Interviewer: What surface does this minibinder cover?

Designer: A mostly helical patch of a GNAT-family acetyltransferase from Acaryochloridaceae, where hydrophobic side chains lie among polar and acidic ones.

Interviewer: The target sequence is: MPIDSSLDSELKVTRTIYADHANDIFLIRQQVFHIEQNIDPELDMDGEDETANHFVAYWQQQPVGIARIRAYGDGTQAKIERVAVLEGFRQQGIGKAITTAALQYAQQQGFATAILYAQSQSASFYEQFGFERRGDPFLQADMLHIAMVKNLAETPRQDSTS

The starting binder is: MDLTKEEEKKVKEKLNEYIDIAKEFNKKGITDKKLIAEVQHEFSKILIEIMGKKTHKFLPKAVLFLSRAFKEKDTDKSLEDLLEYIAKN

The predicted pose of the binder on its target:
């Protein structure tokens, strides 16, 4: 199937605060986490959304993917979490666009590392961005996860003028 | 935030309607998480239809109250707390 360049130009990733796009974010979480993955909504809603930054991917102005990013640990780590793309839009580069936008933001903000807890089947996707596995696998929501870390401080010349 | 009294009334009516659905699920022993999540998703879309972007501040809270109804039989206090939050925000 050919990827039309007009489809690429219609994909936009927006960084936002929760209050401005909460409806779009929540509807995608319901479809991907609550319905598809059978995750209890109370586990998904952990109280961190209102103070975090969020990314929403729009394809032809339809919200189709999301991620959340927040300061973590001692404040030098950026945690990327709640990454989701609607089933009908997967494997079309949207997850890559969201992950790229989140990493660019983390680097621009001066975070030393990016961290995420990947589901085991997604670990190889994040390795493409230079994330490396850390520690032992663990269960979360009955699925195996692995912590993954990317060092951001090693590439300051690419985007840093601050 | 300008939630009108009419919007508040419609939200209360819809939340009560969906709480009754949750009670029927409990009565019938329906515990299918995917089906319950689909009901909650339909509720979310209805709230957005009633209030548009005004739902941004409380949509997750409204769905959480509904989720508690699917897990418990007595949620009347939670509904009053949600409506009070809506009225103040």
């Amino acid at each position: 199937m050919p990827i039309d360049s007009s489809l690429d130009s219609e994909l936009k990733v927006t960084r936002t605060i929760y209050a401005d796009h909460a409806n779009d974010i929540f509807l995608i979480r319901q479809q991907v986490f609550h319905i598809e993955q059978n995750i209890d909504p109370e586990l998904d809603m952990d109280g961190e959304d209102e103070t975090a930054n969020h990314f929403v991917a729009y394809w032809q102005q339809q919200p189709v993917g999301i991620a959340r990013i927040r300061a973590y640990g001692d404040g030098t780590q950026a945690k990327i979490e709640r990454v989701a793309v609607l089933e009908g839009f997967r494997q079309q580069g949207i997850g890559k666009a969201i992950t790229t936008a989140a990493l660019q933001y983390a680097q621009q903000q001066g975070f030393a590392t990016a961290i995420l807890y990947a589901q085991s089947q997604s670990a190889s996707f994040y390795e493409q961005f230079g994330f490396e596995r850390r520690g032992d696998p663990f269960l979360q929501a009955d699925m195996l996860h692995i912590a993954m870390v990317k060092n951001l401080a090693e590439t300051p010349r690419q985007d840093s003028t601050s | 935030m300008d939630l009108t009294k009419e919007e508040e009334k419609k939200v209360k009516e819809k939340l009560n309607e969906y709480i009754d659905i949750a009670k029927e699920f409990n009565k019938k022993g329906i515990t299918d998480k995917k089906l319950i999540a689909e009901v909650q998703h339909e509720f979310s879309k209805i709230l957005i239809e009633i209030m548009g972007k005004k739902t941004h501040k409380f949509l997750p809270k409204a769905v959480l109250f509904l989720s508690r109804a699917f897990k418990e039989k007595d949620t009347d206090k939670s509904l009053e707390d949600l409506l009070e939050y809506i009225a103040k925000n």

Designer: Every structure and binding effect here, however plausible, is computed rather than measured. Each trial edits the best binder so far, called the reference.

Interviewer: In binder helix 2, Ala37 touches target His34 and Ile35, while His41 meets target Leu27, Gln31 and Ile35 and hydrogen-bonds to Gln30. Does p.Ala37Val/p.His41Ser make the binder stickier?

Designer: No, it is predicted to be far less sticky. Val37 keeps alanine's partners, but Ser41 hardly reaches the target, so losing histidine's bulk and hydrogen bond is the likelier cause.

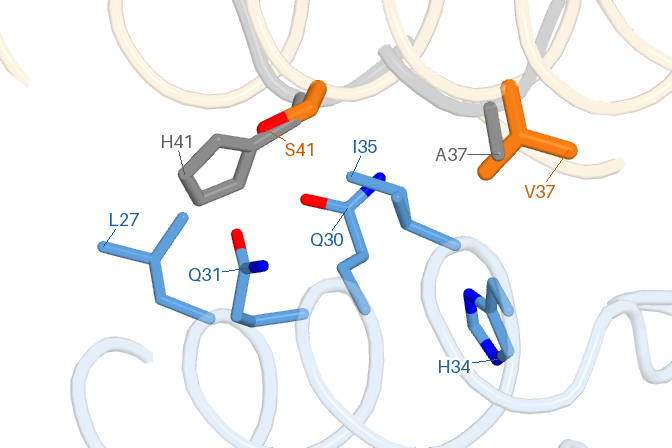
The p.Ala37Val/p.His41Ser edits by target Gln30, His34 and Ile35, with old side chains gray, new ones orange and target residues blue. Throughout, dashed lines are the polar contacts of just the one model drawn; the text follows the consensus of the predictions, so the two can differ.

Interviewer: In helix 3, Pro60 touches target Phe26 and Met45, and Val63 touches Phe26. How does p.Pro60Glu/p.Val63Tyr compare with the reference?

Designer: It probably outperforms it, and becomes the reference. Glu60 adds a hydrogen bond to target Tyr18. Tyr63 spans target Phe26, Gln30, His34 and Pro41, hydrogen-bonding to His34. Both longer side chains seem to fill out the interface, though their contributions cannot be separated.

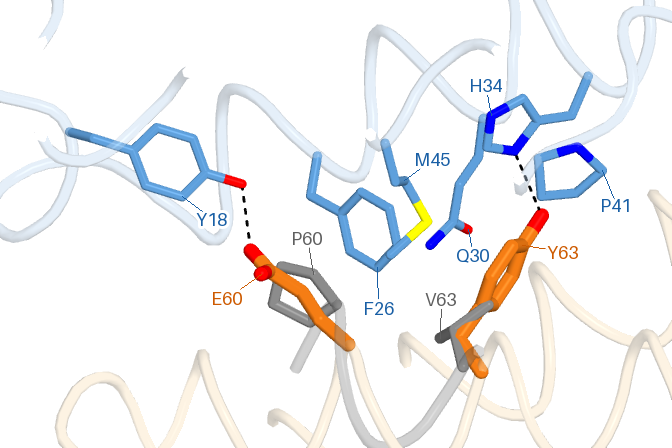
The p.Pro60Glu/p.Val63Tyr edits by target Tyr18, Phe26 and His34.

Interviewer: Binder Lys34 rests on target Ile35, and Lys57 grazes target Glu50. Changing them and both new residues gives p.Lys34Glu/p.Lys57Glu/p.Glu60Gln/p.Tyr63Trp. Is binding diminished?

Designer: Yes, greatly, in the prediction. Gln60 retains only target Met45, and the hydrogen bonds to target Tyr18 and His34 disappear. Swapping lysines for glutamates may also suit this acidic surface poorly.

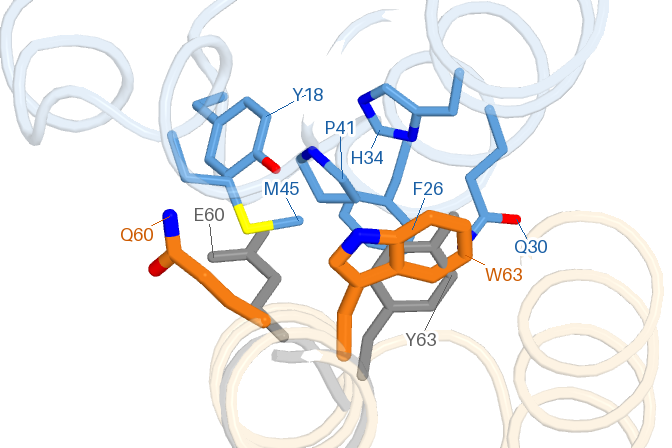
The p.Glu60Gln/p.Tyr63Trp edits by target Tyr18, His34 and Met45.

Interviewer: Binder Ala37 sits against target His34 and Ile35, and Lys71 in helix 3 forms a salt bridge with target Asp40. Is p.Ala37Phe/p.Lys71Arg stickier?

Designer: No, about equally sticky as modelled, so the reference stands. Phe37 also reaches target Pro41, and Arg71 pairs with target Asp40 and Glu42, but the extra contacts bring no evident gain.

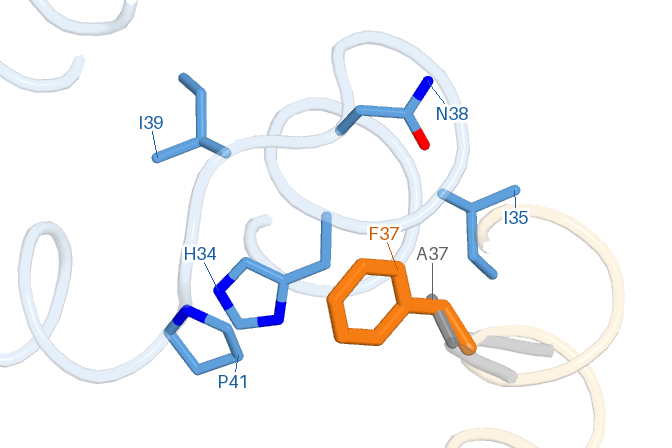
The p.Ala37Phe edit by target His34, Ile35 and Pro41.

Interviewer: Ser44 in helix 2 hydrogen-bonds to target Gln30. How does changing it with three familiar positions, as p.Lys34Ala/p.Ala37Val/p.Ser44Phe/p.Tyr63Phe, compare?

Designer: It probably underperforms the reference by far. Phe44 lies against target Phe26 and Gln30 without serine's hydrogen bond, Ala34 leaves target Ile35, and the bonds to target His34 and Tyr18 go. These losses plausibly add up.

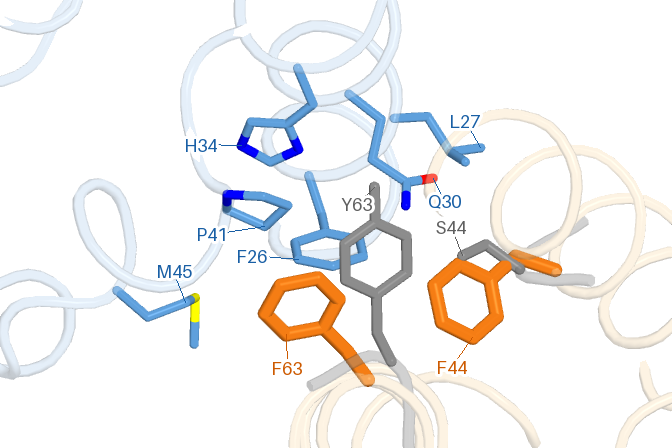
The p.Ser44Phe/p.Tyr63Phe edits by target Phe26, Gln30 and His34.

Interviewer: Binder Lys33 touches target Asn38, His56 covers target Tyr18, Ala19 and Ala22 and hydrogen-bonds to Glu50, and Arg68 pairs with target Glu42. Is binding diminished in p.Lys33Thr/p.His56Lys/p.Tyr63Ser/p.Arg68Tyr?

Designer: Yes, predicted binding falls sharply. No reliable bound arrangement emerges, so the new contacts are unknown. Removing the ring at 63 together with a salt bridge may cost too much.

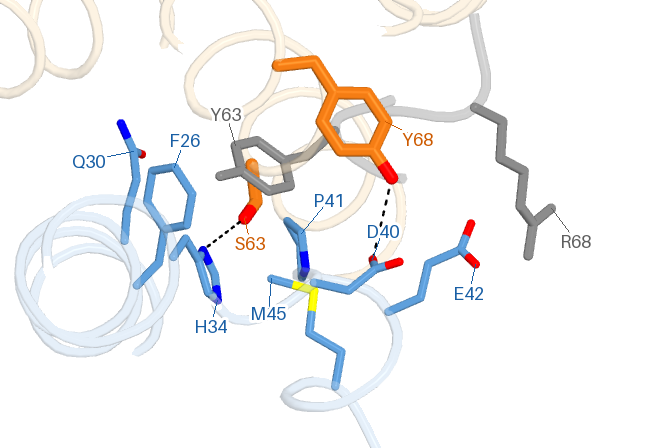
The p.Tyr63Ser/p.Arg68Tyr edits by target Phe26, His34 and Glu42.

Interviewer: Binder His41 now hydrogen-bonds to target Gln30 and Gln31, and Glu60 to target Tyr18. Is p.His41Glu/p.Glu60Tyr stickier?

Designer: No, it is expected to be much less sticky. Glu41 bonds only to Gln31, and Tyr60 trades Tyr18 for the backbone of target Pro41. Binder Lys33, Lys34 and Ala37 lose contacts too, suggesting that helix 2 sits less snugly.

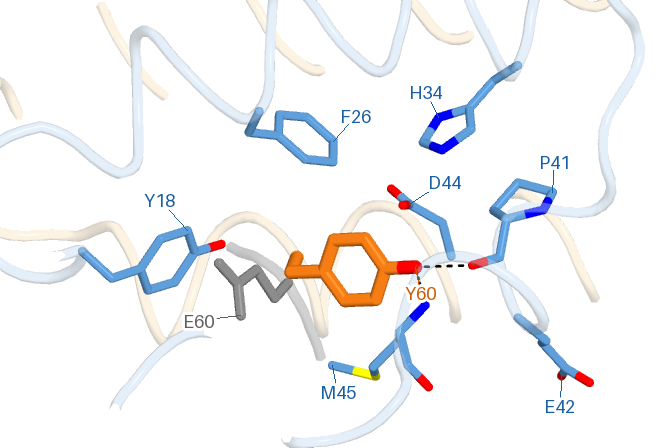
The p.Glu60Tyr edit by target Tyr18, Phe26 and Pro41.

Interviewer: In helix 2, Ile48 touches target Asn23 and Leu27. In helix 3, Leu59 meets target Phe26, Leu64 covers target Pro41, Glu42 and Met45, and Ser67 grazes that proline. How does p.Ile48Gly/p.Leu59Ile/p.Leu64Trp/p.Ser67Met fare?

Designer: It probably underperforms the reference. Ile59 adds target Ala22 and Trp64 keeps leucine's partners, but Met67 finds no lasting contact and Gly48 only brushes Asn23. Glycine may both remove hydrophobic packing and loosen the helix.

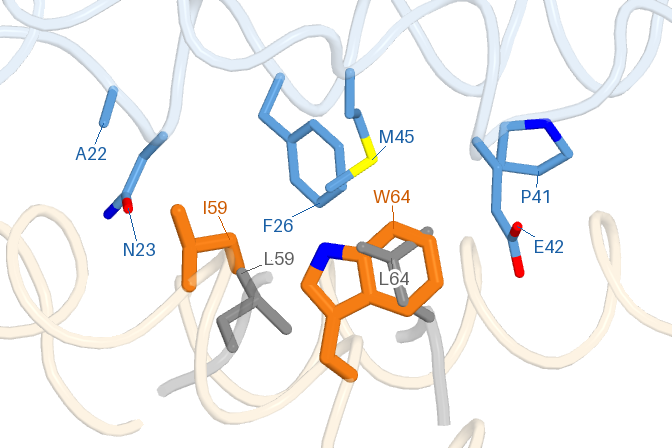
The p.Leu59Ile/p.Leu64Trp edits by target Ala22, Phe26 and Met45.

Interviewer: Lys45 in helix 2 leans on target Leu27, and Ser67 is still near target Pro41. Does p.Lys45Gln/p.Ser67Asp diminish binding?

Designer: No, computed binding is about the same, and the reference stays. Gln45 largely withdraws from Leu27. Asp67 meets Pro41 but approaches target Asp40 and Glu42, so repulsion may offset the closer fit.

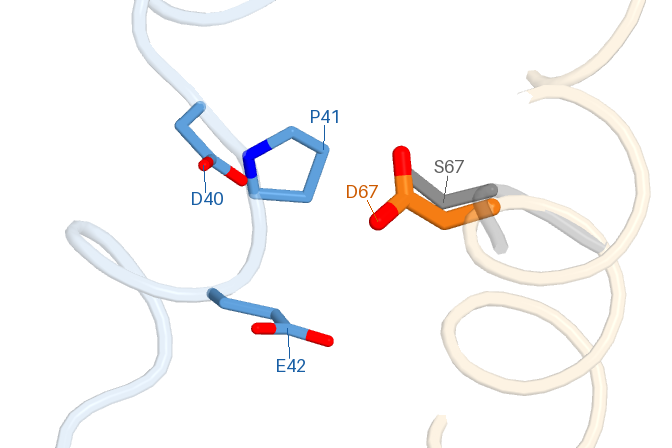
The p.Ser67Asp edit by target Asp40, Pro41 and Glu42.

Interviewer: Binder Gln40 skims target Gln30, while Leu64 covers target Pro41, Glu42 and Met45. Is p.Gln40Glu/p.Leu64Phe stickier?

Designer: No, far less sticky, by prediction. Glu40 remains marginal, but Phe64 loses its hold and binder Arg68 loses its salt bridge. The rigid ring may fit poorly here, although tryptophan keeps these contacts, so size alone is no explanation.

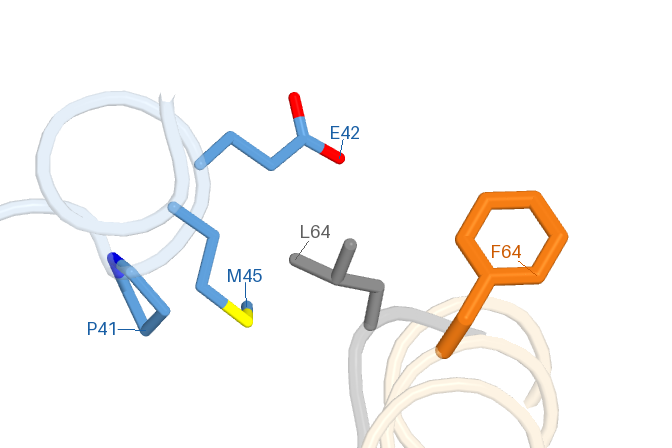
The p.Leu64Phe edit by target Pro41, Glu42 and Met45.

Interviewer: How does p.Ala37Gly/p.Leu59Met/p.Tyr63Phe/p.Leu64Met compare, at positions that together cover target Phe26, His34, Ile35 and Pro41?

Designer: It probably falls below the reference. Met59 keeps Phe26, but Gly37 only grazes Ile35, Met64 loses Pro41, and Phe63 cannot hydrogen-bond to His34. Thinner packing is a plausible cause.

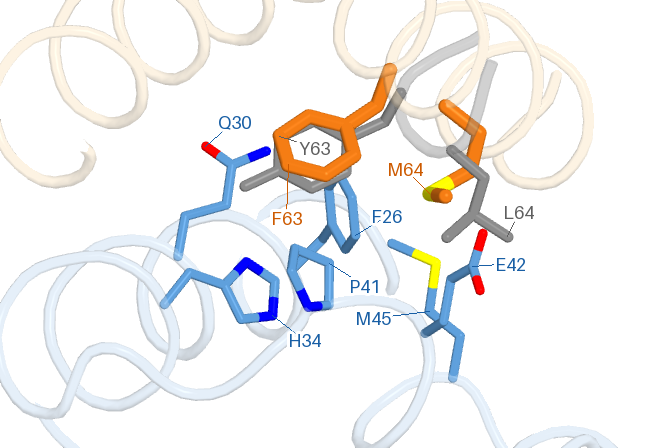
The p.Tyr63Phe/p.Leu64Met edits by target Phe26, His34 and Pro41.

Interviewer: Glu38 in helix 2 touches target Ile35, Ser67 grazes target Pro41, and binder loop residues Lys73 and Lys77 have no stable target partner. Is binding diminished in p.Glu38Lys/p.Ser67Ala/p.Lys73Gly/p.Lys77Val?

Designer: No, it is predicted to be enhanced, and all four edits enter the reference. Lys38 keeps Ile35, Ala67 settles against Pro41, binder His41 regains packing against target Gln30, and the loop positions stay uninvolved. Helix-friendly alanine and one less acid facing an acidic target may help, but no edit is isolated.

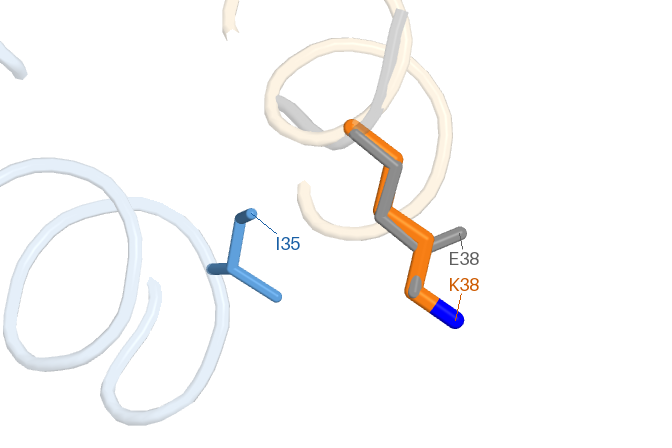
The p.Glu38Lys edit by target Ile35.

Interviewer: Binder His41 and Glu60 still hydrogen-bond to target Gln30 and Tyr18, respectively. Is p.His41Tyr/p.Glu60Leu stickier?

Designer: No, it is modelled as much less sticky. Tyr41 bonds to target Gln31 instead, Leu60 retains only target Met45, and binder His56 loses target Tyr18 and Glu50. The original polar pairings appear hard to replace.

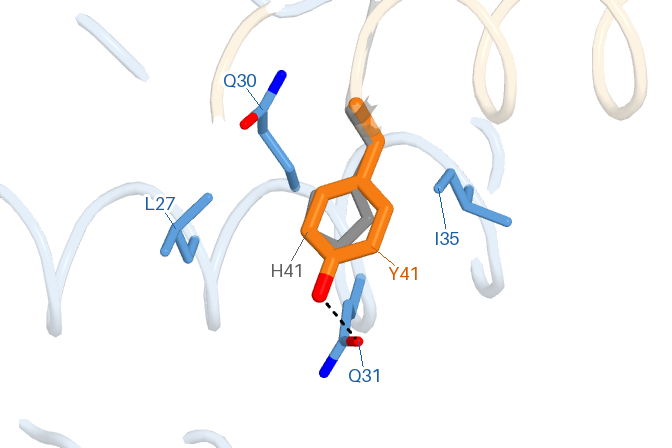
The p.His41Tyr edit by target Leu27, Gln30, Gln31 and Ile35.

Interviewer: With binder Ala37 on target His34 and Ile35, and Ile48 on target Asn23 and Leu27, how does p.Ala37Tyr/p.Ile48Trp compare?

Designer: It probably underperforms the reference by a wide margin. Tyr37 adds target Pro41, but Trp48 loses Leu27, and binder Gly52 loses its backbone hydrogen bond to Asn23. Since phenylalanine seems tolerated at 37, tryptophan is the stronger suspect.

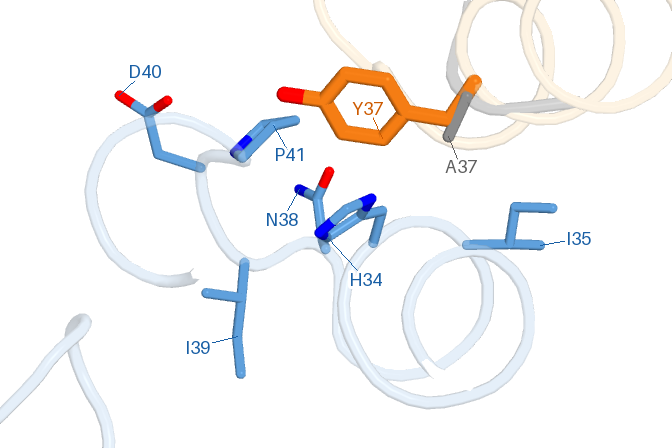
The p.Ala37Tyr edit by target His34, Ile35 and Pro41.

Interviewer: Binder Lys12 and Ile21 in helix 1 and Leu66 in helix 3 make no lasting target contact, while Tyr63 bonds to target His34. Does p.Lys12Leu/p.Ile21Thr/p.Tyr63Phe/p.Leu66Met diminish binding?

Designer: No, predicted binding is about level, and the reference stays. Phe63 keeps tyrosine's packing partners, and the other three remain off the interface. The ring therefore seems to matter more than its hydroxyl, and the earlier losses with Phe63 may owe more to the accompanying edits.

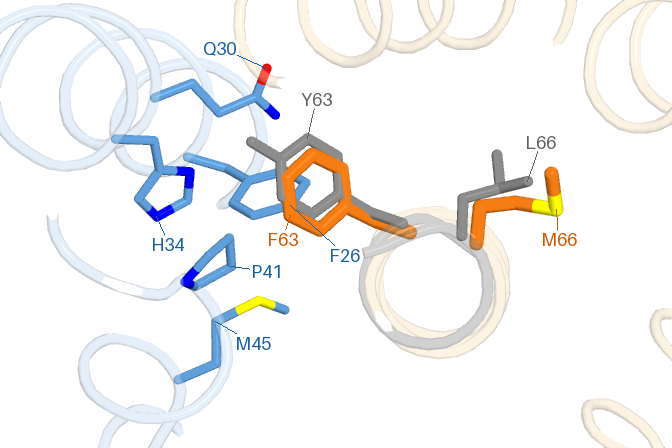
The p.Tyr63Phe/p.Leu66Met edits with target Phe26, His34 and Met45.

Interviewer: Binder Glu60 touches target Tyr18, Phe26 and Met45, and Arg68 pairs with target Glu42. Is p.Glu60Asp/p.Arg68Gln stickier?

Designer: No, it is computed to be far less sticky. Gln68 has no stable partner, and Asp60 lands by target Gln31, implying a shifted binder. Shortening the acid and removing the salt bridge may unseat helix 3.

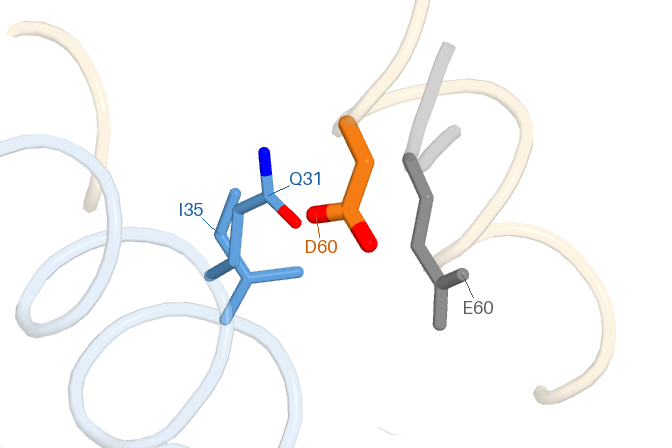
The p.Glu60Asp edit by target Gln31 and Ile35, with the old binder laid onto the new pose.

Interviewer: Which design is best overall?

Designer: The one carrying p.Glu38Lys/p.Pro60Glu/p.Val63Tyr/p.Ser67Ala/p.Lys73Gly/p.Lys77Val, predicted to bind better than the start, with a confidently modelled interface. Its sequence is: MDLTKEEEKKVKEKLNEYIDIAKEFNKKGITDKKLIAKVQHEFSKILIEIMGKKTHKFLEKAYLFLARAFKEGDTDVSLEDLLEYIAKN

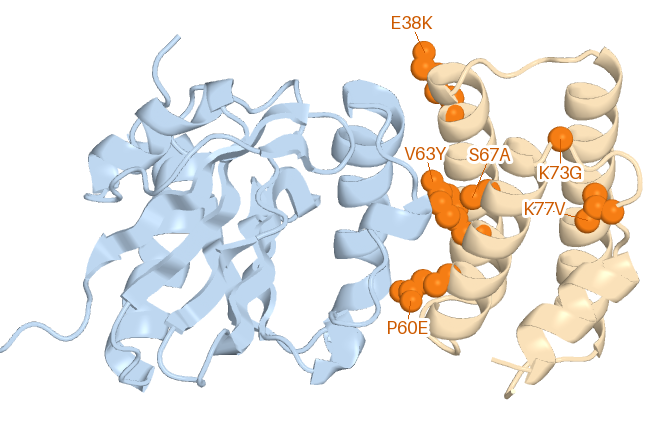
The whole final complex, with the target pale blue, the binder pale orange and side chains that differ from the start as orange spheres.

Interviewer: What does this target want from a binder?

Designer: In helix 2, the predictions favor histidine at 41 and serine at 44, both hydrogen-bonding to target Gln30, and isoleucine at 48 against target Leu27. In helix 3, they favor His56 and Glu60 around target Tyr18, tyrosine or phenylalanine at 63 over target Phe26, and Leu64 and a small Ala67 by target Pro41. Positive side chains at 68 and 71 complement target Glu42 and Asp40.

They disfavor designs that replace binder His41, Glu60, Leu64 or Arg68, put glycine at 37 or 48, or put large rings at 44 or 48. Because the edits come in groups, each single-position preference remains an inference.